# Reading mutations at an antibody interface with an EthD domain

The binder, an antibody Fv, covers a surface of a bacterial EthD domain-containing protein where a helical stretch rich in charged residues runs beside strands and loops bearing nonpolar side chains and arginines. All structures and binding effects here are model predictions, and experiments could show otherwise.

Target sequence: MHIAILVRRLREGMGYEDFVKAWYPDKGFGFASGRGPIVATSVADPREIVTVALFELKPGEEMDAAMERIAEQEAVRHDRIEQVIESTSLRGLYEANEEFDFASDESVAAGRPDYVERS

Starting binder: VH: QVQLQQSGAELAKPGASVNLSCKASGYTVTNYIMHWVKQRPGQGLEWIGYINMDSGITSYNQQFKDKATLTADKSSSTAYMQLSRLTYEDSSVYYCARKAIGSPGVLHVIDVWGTGTTVTVSS VL: DVLMTQIPLSLPVSLGDQASISCRSSQNLLAEFSPSYLEWYLQKPGQSPKLLIYKASNRFSGVPDRFSGSGSGTDFTLKISRVEAEDLGVYYCFQDLDRPYTFGSGTKLEIK

The predicted pose of the binder on its target:
Amino acid sequence: MHIAILVRRLREGMGYEDFVKAWYPDKGFGFASGRGPIVATSVADPREIVTVALFELKPGEEMDAAMERIAEQEAVRHDRIEQVIESTSLRGLYEANEEFDFASDESVAAGRPDYVERS
Amino acid sequence: QVQLQQSGAELAKPGASVNLSCKASGYTVTNYIMHWVKQRPGQGLEWIGYINMDSGITSYNQQFKDKATLTADKSSSTAYMQLSRLTYEDSSVYYCARKAIGSPGVLHVIDVWGTGTTVTVSS
Amino acid sequence: DVLMTQIPLSLPVSLGDQASISCRSSQNLLAEFSPSYLEWYLQKPGQSPKLLIYKASNRFSGVPDRFSGSGSGTDFTLKISRVEAEDLGVYYCFQDLDRPYTFGSGTKLEIK
Repeated sequence: MHIAILVRRLREGMGYEDFVKAWYPDKGFGFASGRGPIVATSVADPREIVTVALFELKPGEEMDAAMERIAEQEAVRHDRIEQVIESTSLRGLYEANEEFDFASDESVAAGRPDYVERS
Repeated sequence: QVQLQQSGAELAKPGASVNLSCKASGYTVTNYIMHWVKQRPGQGLEWIGYINMDSGITSYNQQFKDKATLTADKSSSTAYMQLSRLTYEDSSVYYCARKAIGSPGVLHVIDVWGTGTTVTVSS
Repeated sequence: DVLMTQIPLSLPVSLGDQASISCRSSQNLLAEFSPSYLEWYLQKPGQSPKLLIYKASNRFSGVPDRFSGSGSGTDFTLKISRVEAEDLGVYYCFQDLDRPYTFGSGTKLEIK
């Protein structure tokens, strides 16, 4: 599971809808699975947009090969995005290690991981 | 044949302004941006900014924001750059260069450069 | 701003030599789900720059296969397997991911 995160600042006078119109891909990325992308506006700054996507590559596909496969469509999308943004302050690709769920108000202390006791 | 024909050499005095043009031919400019690039004699390349030939949206390198003004006339397929308050440091060759945007199936990089316009600032 | 550091600044060669030019960016040039936004240009004396390599490793149409680009993220290399006289000039790397877009300082490929 991988996570892609980008934080961008919109050009003055641009809003969420302008961003999504530019950012929306012409076709999907052909990943095995995914969640999102989630597109969010900063609570503190209406010109700051974050996008977060979780995805898995197809079995046997390496990241470099996946990126090359989609490179042309991503170049088109990047150029559209450039017309509505002022800057990008974070661009990251991460390997997801674990996902936790603390949404309830119940105690979760009994589920605390113990990474040292295995083998 | 795709061409970017730039206007002729300019000789100007310090404090003056000059207007440079870049006329595109052999393609439709509405899916392109036009970059402008500076090259001082015997030195490297500096990105000045770009203009979207359809929308007129501009972006500038901060170093050139108070120096260069980019405009476009899509009906004549011509991009313009005005350089203002000229100093000796503005003496350079100035290039226009195109980049496709928006359309799948075309290469989205700077692929064609103009012929260059030499600007000489001297008293 | 993304600083592009290019090494060497001058590369004297004999015809038929291999040549290698390095470009390092101060920031990662990978976009969302895409290869690095790094191009290589050749400028011959008295001419406009011409595209050689795009997106780090792809040869532009008509570019001889003795030219190859490699690298990802921050470290990039242009190689010429056998230098010919027509290859002489100044080579620039260029990033067009983050504005202001920036060129490397140039590498002059010249005869010893």

Binder residues are marked HC (heavy chain) or LC (light chain) and numbered sequentially along each chain; unmarked residues belong to the target. Each mutant is compared with the reference, the best design so far.

## LC F33R

Problem: What does F33R do in CDR-L1?

Solution: It is predicted to be harmless, and the reference stays. LC Phe33 packs against Ala4, Phe29, Phe31, Phe55, Ile70 and Glu74. Arginine keeps Phe31, Phe55 and Ile70 and adds Met67, so its long aliphatic stem may substitute for the ring.

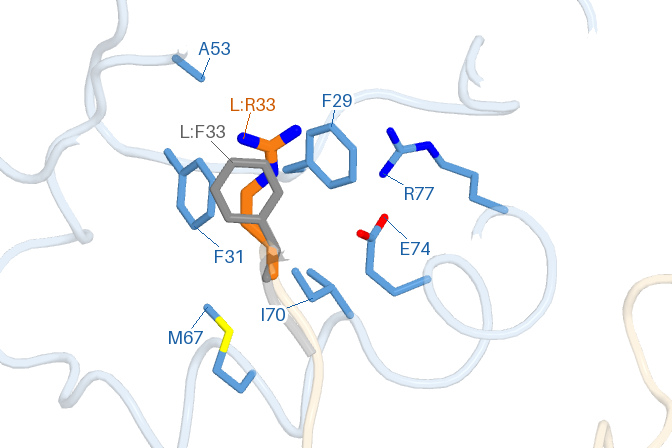
LC F33R near target Phe29, Phe31, Met67 and Ile70, with the old side chain gray, the new one orange and target residues blue. Dashes in these pictures mark polar contacts in a single prediction; the description keeps to bonds found in a majority of the models.

## HC I57T/HC S59L/LC Y37E

Problem: How do these CDR-H2 and CDR-L1 mutations fare together?

Solution: The trio is predicted to be harmful. In the reference, HC Ile57 packs against Arg11, HC Ser59 grazes it, and LC Tyr37 rests on His78 while hydrogen-bonding to the Glu74 backbone. The mutant has no reliable pose, though glutamate near acidic Glu74 is a plausible liability.

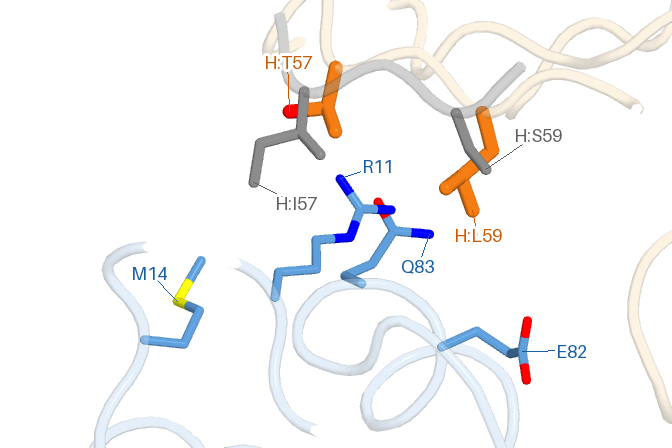
HC I57T/HC S59L near target Arg11, Met14 and Gln83.

## HC Y50Q/LC L97R/LC Y101G

Problem: What follows from changing CDR-H2 and CDR-L3 this way?

Solution: A harmful effect is predicted, with no dependable pose. HC Tyr50 normally hydrogen-bonds to Arg11, Gln83 and the Glu82 backbone, LC Tyr101 bonds to Glu82, and LC Leu97 packs against Arg91. Lost bonds or repulsion between arginines could be responsible.

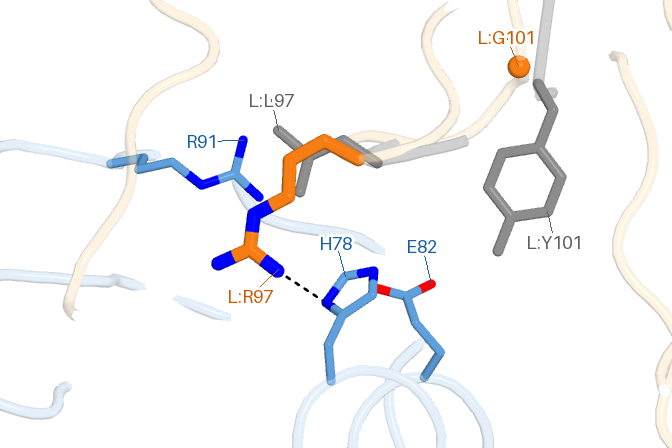
LC L97R/LC Y101G near target His78, Glu82 and Arg91.

## HC Y50H

Problem: What if histidine alone replaces this CDR-H2 tyrosine?

Solution: The swap is predicted to be harmless, leaving the reference unchanged. The shorter histidine holds none of the tyrosine's contacts, and HC Ile101 loses Gln83. HC Ser59 gains a hydrogen bond to Arg11, which may compensate.

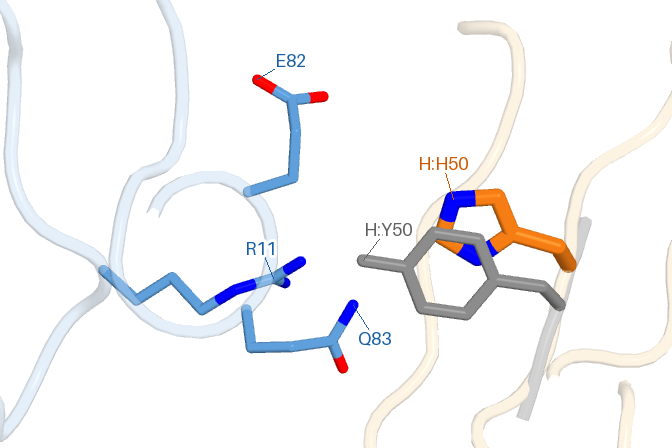
HC Y50H near target Arg11, Glu82 and Gln83.

## HC I57R/LC A31S

Problem: How does this CDR-H2 and CDR-L1 pair perform?

Solution: It is predicted to be harmful. HC Ile57 packs against Arg11, so arginine there might be repelled, while LC Ala31 only brushes Arg91. Without a trustworthy mutant pose, the cause stays open.

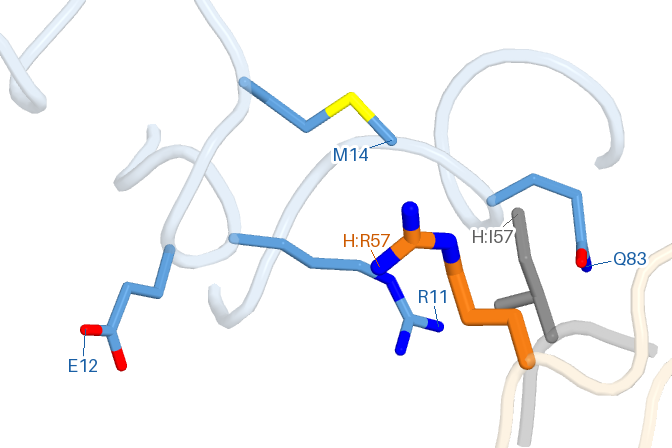
HC I57R near target Arg11, Glu12 and Met14.

## HC N31D/LC L30S/LC P35L

Problem: What comes of these mutations in CDR-H1 and CDR-L1?

Solution: Together they are predicted to be helpful, and the mutant becomes the reference. HC residue 31 still makes no steady contact, LC residue 30 still skims Arg91, and LC Leu35 packs against Ala71 as proline did. LC Phe33 trades Phe31 for Leu93. Removing proline may relax the loop, but the contacts do not clearly explain the gain.

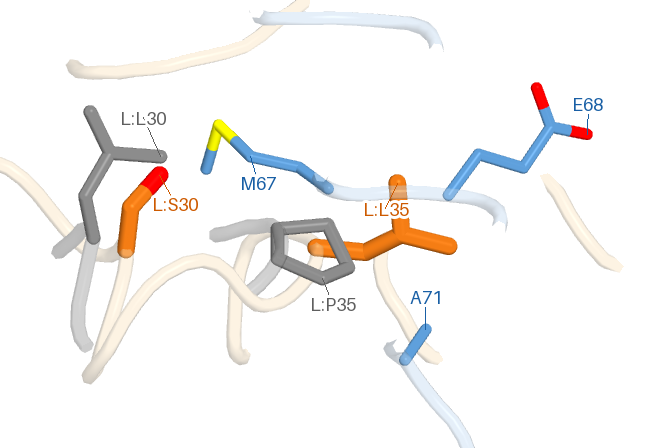
LC L30S/LC P35L near target Met67, Glu68 and Ala71.

## LC S34V/LC Y101P

Problem: What happens with valine in CDR-L1 and proline in CDR-L3?

Solution: This mutant is predicted to be very harmful and finds no reliable pose. LC Ser34 lies against Glu74, where branched valine may fit poorly. Proline cannot reproduce the LC Tyr101 hydrogen bond to Glu82 and may also distort its loop.

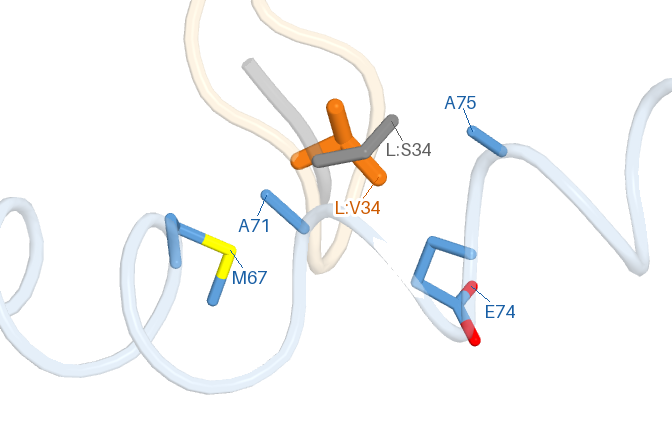
LC S34V near target Ala71, Glu74 and Ala75.

## LC A31G

Problem: What does removing one methyl group from CDR-L1 do?

Solution: A31G is predicted to be very helpful and is carried forward. The residue itself hardly meets the target, brushing His78 and Arg91 before, Glu74 and Arg91 after. Its neighbor LC Glu32, however, exchanges an Arg8 salt bridge and an unfavorable approach to Glu74's charge for a backbone hydrogen bond to Glu74. The HC Gly102 backbone also gains a bond to Arg80. Glycine's flexibility probably lets the loop settle better.

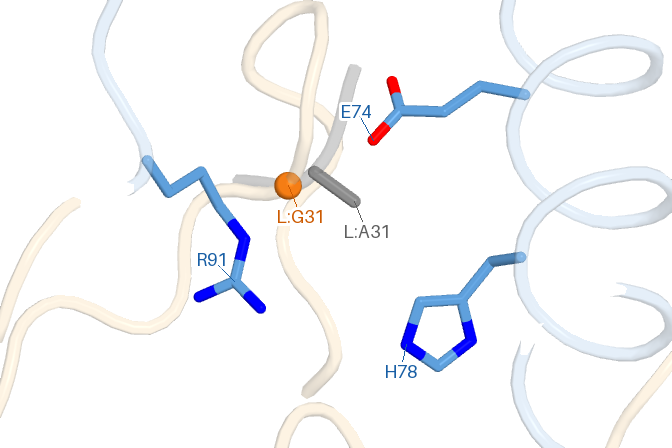
LC A31G near target Glu74, His78 and Arg91.

## HC G105D/LC L35F/LC R99Y

Problem: How do larger or more aromatic residues in CDR-H3, CDR-L1 and CDR-L3 fare?

Solution: The combination is predicted to be very harmful. HC Asp105 loses glycine's backbone bond to Glu72, perhaps through charge repulsion. LC Phe35 leaves the leucine's site on Ala71, Glu74 and Ala75 for Met63, Met67 and Leu93. LC Tyr99 hydrogen-bonds to Glu82 but forfeits arginine's salt bridge there and its bonds to the Ile85 and Glu86 backbones.

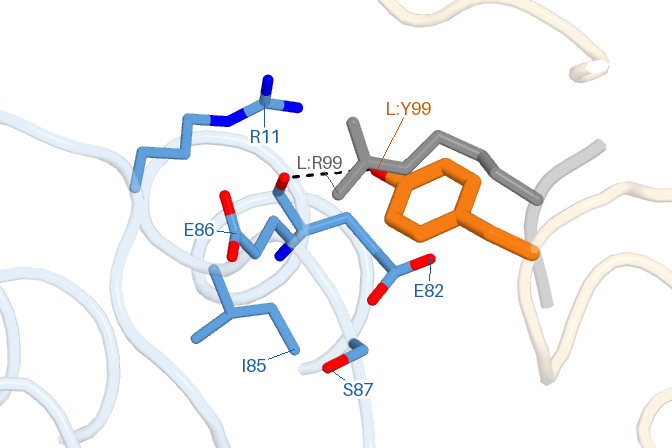
LC R99Y near target Glu82, Ile85 and Glu86.

## HC G105R/LC G31S

Problem: What if these CDR-H3 and CDR-L1 glycines gain side chains?

Solution: The prediction is that the pair is very harmful. HC Arg105 also loses the Glu72 bond, so charge alone seems an inadequate explanation at this position. LC Ser31 only grazes Arg91, while LC Glu32 loses its Glu74 backbone bond and Arg77 salt bridge. Both loops may rely on glycine's conformational freedom.

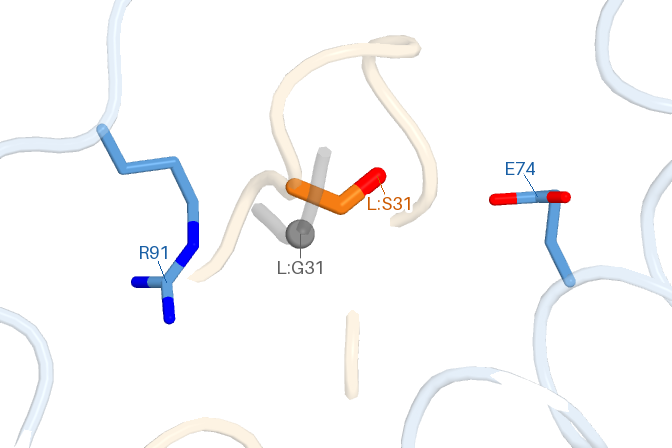
LC G31S near target Glu74 and Arg91.

## LC K55N/LC L97Y

Problem: What results from this CDR-L2 and CDR-L3 pair?

Solution: It is predicted to be very harmful, with no convincing pose. LC Lys55 has only slight contact with Ala75, whereas LC Leu97 packs against Arg91 and bonds to His78 through its backbone. Tyrosine may crowd that space, although K55N could contribute.

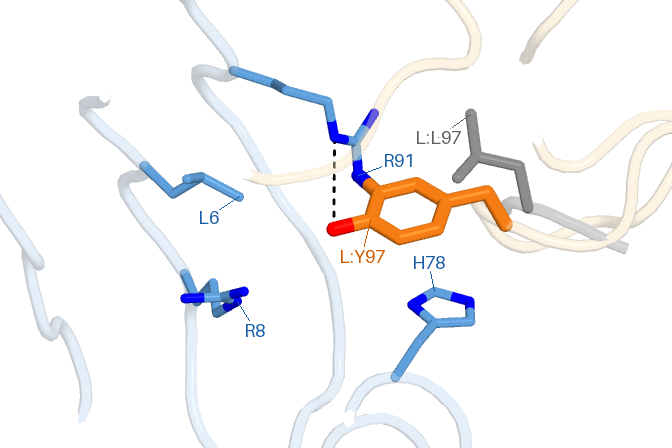
LC L97Y near target Arg8, His78 and Arg91.

## HC S59A/HC G102P/LC R99K

Problem: How does this set across CDR-H2, CDR-H3 and CDR-L3 perform?

Solution: A very harmful effect is predicted. HC Ala59 brushes Arg11 as serine did. HC Pro102, which has no backbone NH, packs against Asp79 and Arg80 but loses glycine's Arg80 bond, and the HC Lys99 salt bridge to Asp79 disappears. LC Lys99 keeps the Glu82 salt bridge but not the Ile85 and Glu86 backbone bonds, which probably need arginine's broader guanidinium group.

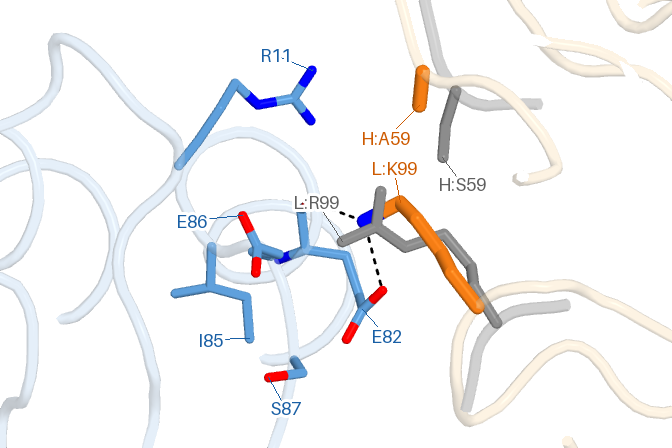
HC S59A/LC R99K near target Arg11, Glu82, Ile85 and Glu86.

## HC N52L/LC L97K

Problem: What do these CDR-H2 and CDR-L3 mutations do?

Solution: They too are predicted to be very harmful, and no pose is dependable. Leucine cannot replace the HC Asn52 hydrogen bond to Gln83, and lysine puts positive charge where LC Leu97 meets Arg91. Either could account for the loss.

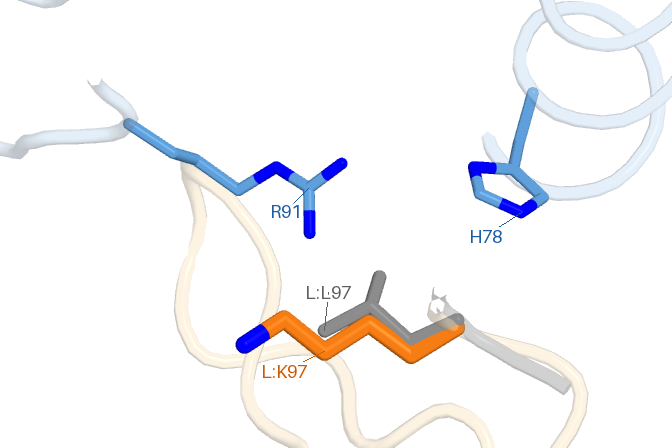
LC L97K near target His78 and Arg91.

## HC I33A/HC S103K

Problem: What is the effect of this CDR-H1 and CDR-H3 pair?

Solution: The pair is predicted to be helpful and gives a new reference. HC Ala33 gives up isoleucine's faint contact with Gln83, HC Lys103 grazes Val76 as serine did, and HC His108 adds packing against Ala75. Lysine may suit the acidic helix, but these small contact changes leave the gain largely unexplained.

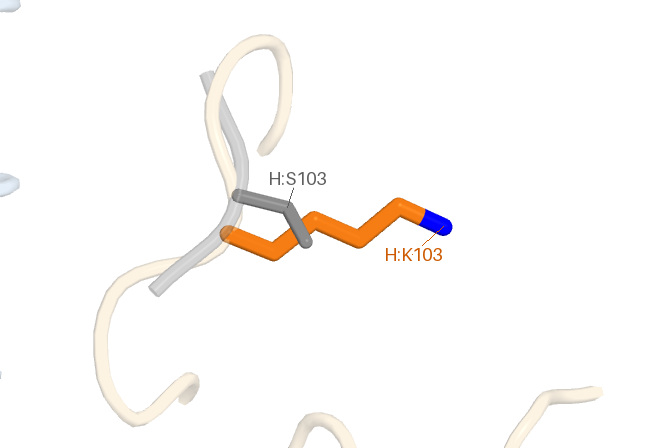
HC S103K, with no target residue close enough to be drawn.

## The resulting design

The best design carries HC N31D/HC I33A/HC S103K/LC L30S/LC A31G/LC P35L. It is predicted to be far better than the start, with a confidently modelled interface.

Final binder: VH: QVQLQQSGAELAKPGASVNLSCKASGYTVTDYAMHWVKQRPGQGLEWIGYINMDSGITSYNQQFKDKATLTADKSSSTAYMQLSRLTYEDSSVYYCARKAIGKPGVLHVIDVWGTGTTVTVSS VL: DVLMTQIPLSLPVSLGDQASISCRSSQNLSGEFSLSYLEWYLQKPGQSPKLLIYKASNRFSGVPDRFSGSGSGTDFTLKISRVEAEDLGVYYCFQDLDRPYTFGSGTKLEIK

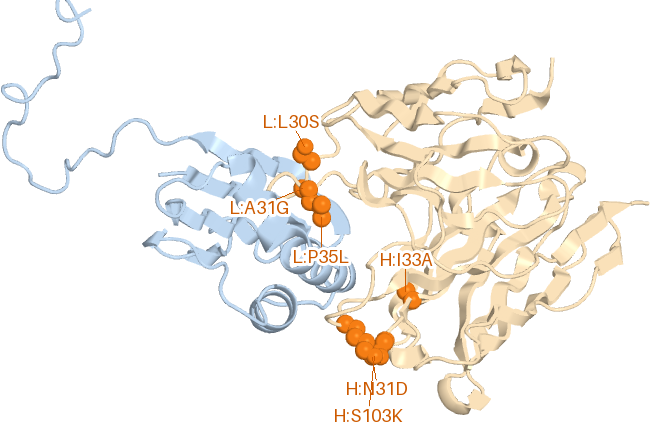
The final complex, with the target pale blue, the binder pale orange and side chains that differ from the start as orange spheres.

## What this target wants

The predictions favor a CDR-L1 that lies closely along the helix. That means glycine at LC 31, the only mutation shown to help alone, with LC Glu32 pairing with Arg77, LC Leu35 on Ala71 and Ala75, and LC Tyr37 on His78. LC 33 covers the nonpolar patch and tolerates phenylalanine or arginine.

In CDR-L3, they favor LC Leu97 and LC Asp98 beside Arg91, and LC Arg99 and LC Tyr101 at Glu82. The heavy chain supplies HC Lys99 for Asp79, HC Asn52 for Gln83 and HC Ile57 for Arg11, with HC Gly102 and HC Gly105 bonding through their backbones. HC 50 accepts tyrosine or histidine.

The models argue against replacing these glycines, placing positive charge against Arg11 or Arg91, and putting bulky rings at LC 35 or LC 97. Those warnings come from combined mutants, so each remains an inference.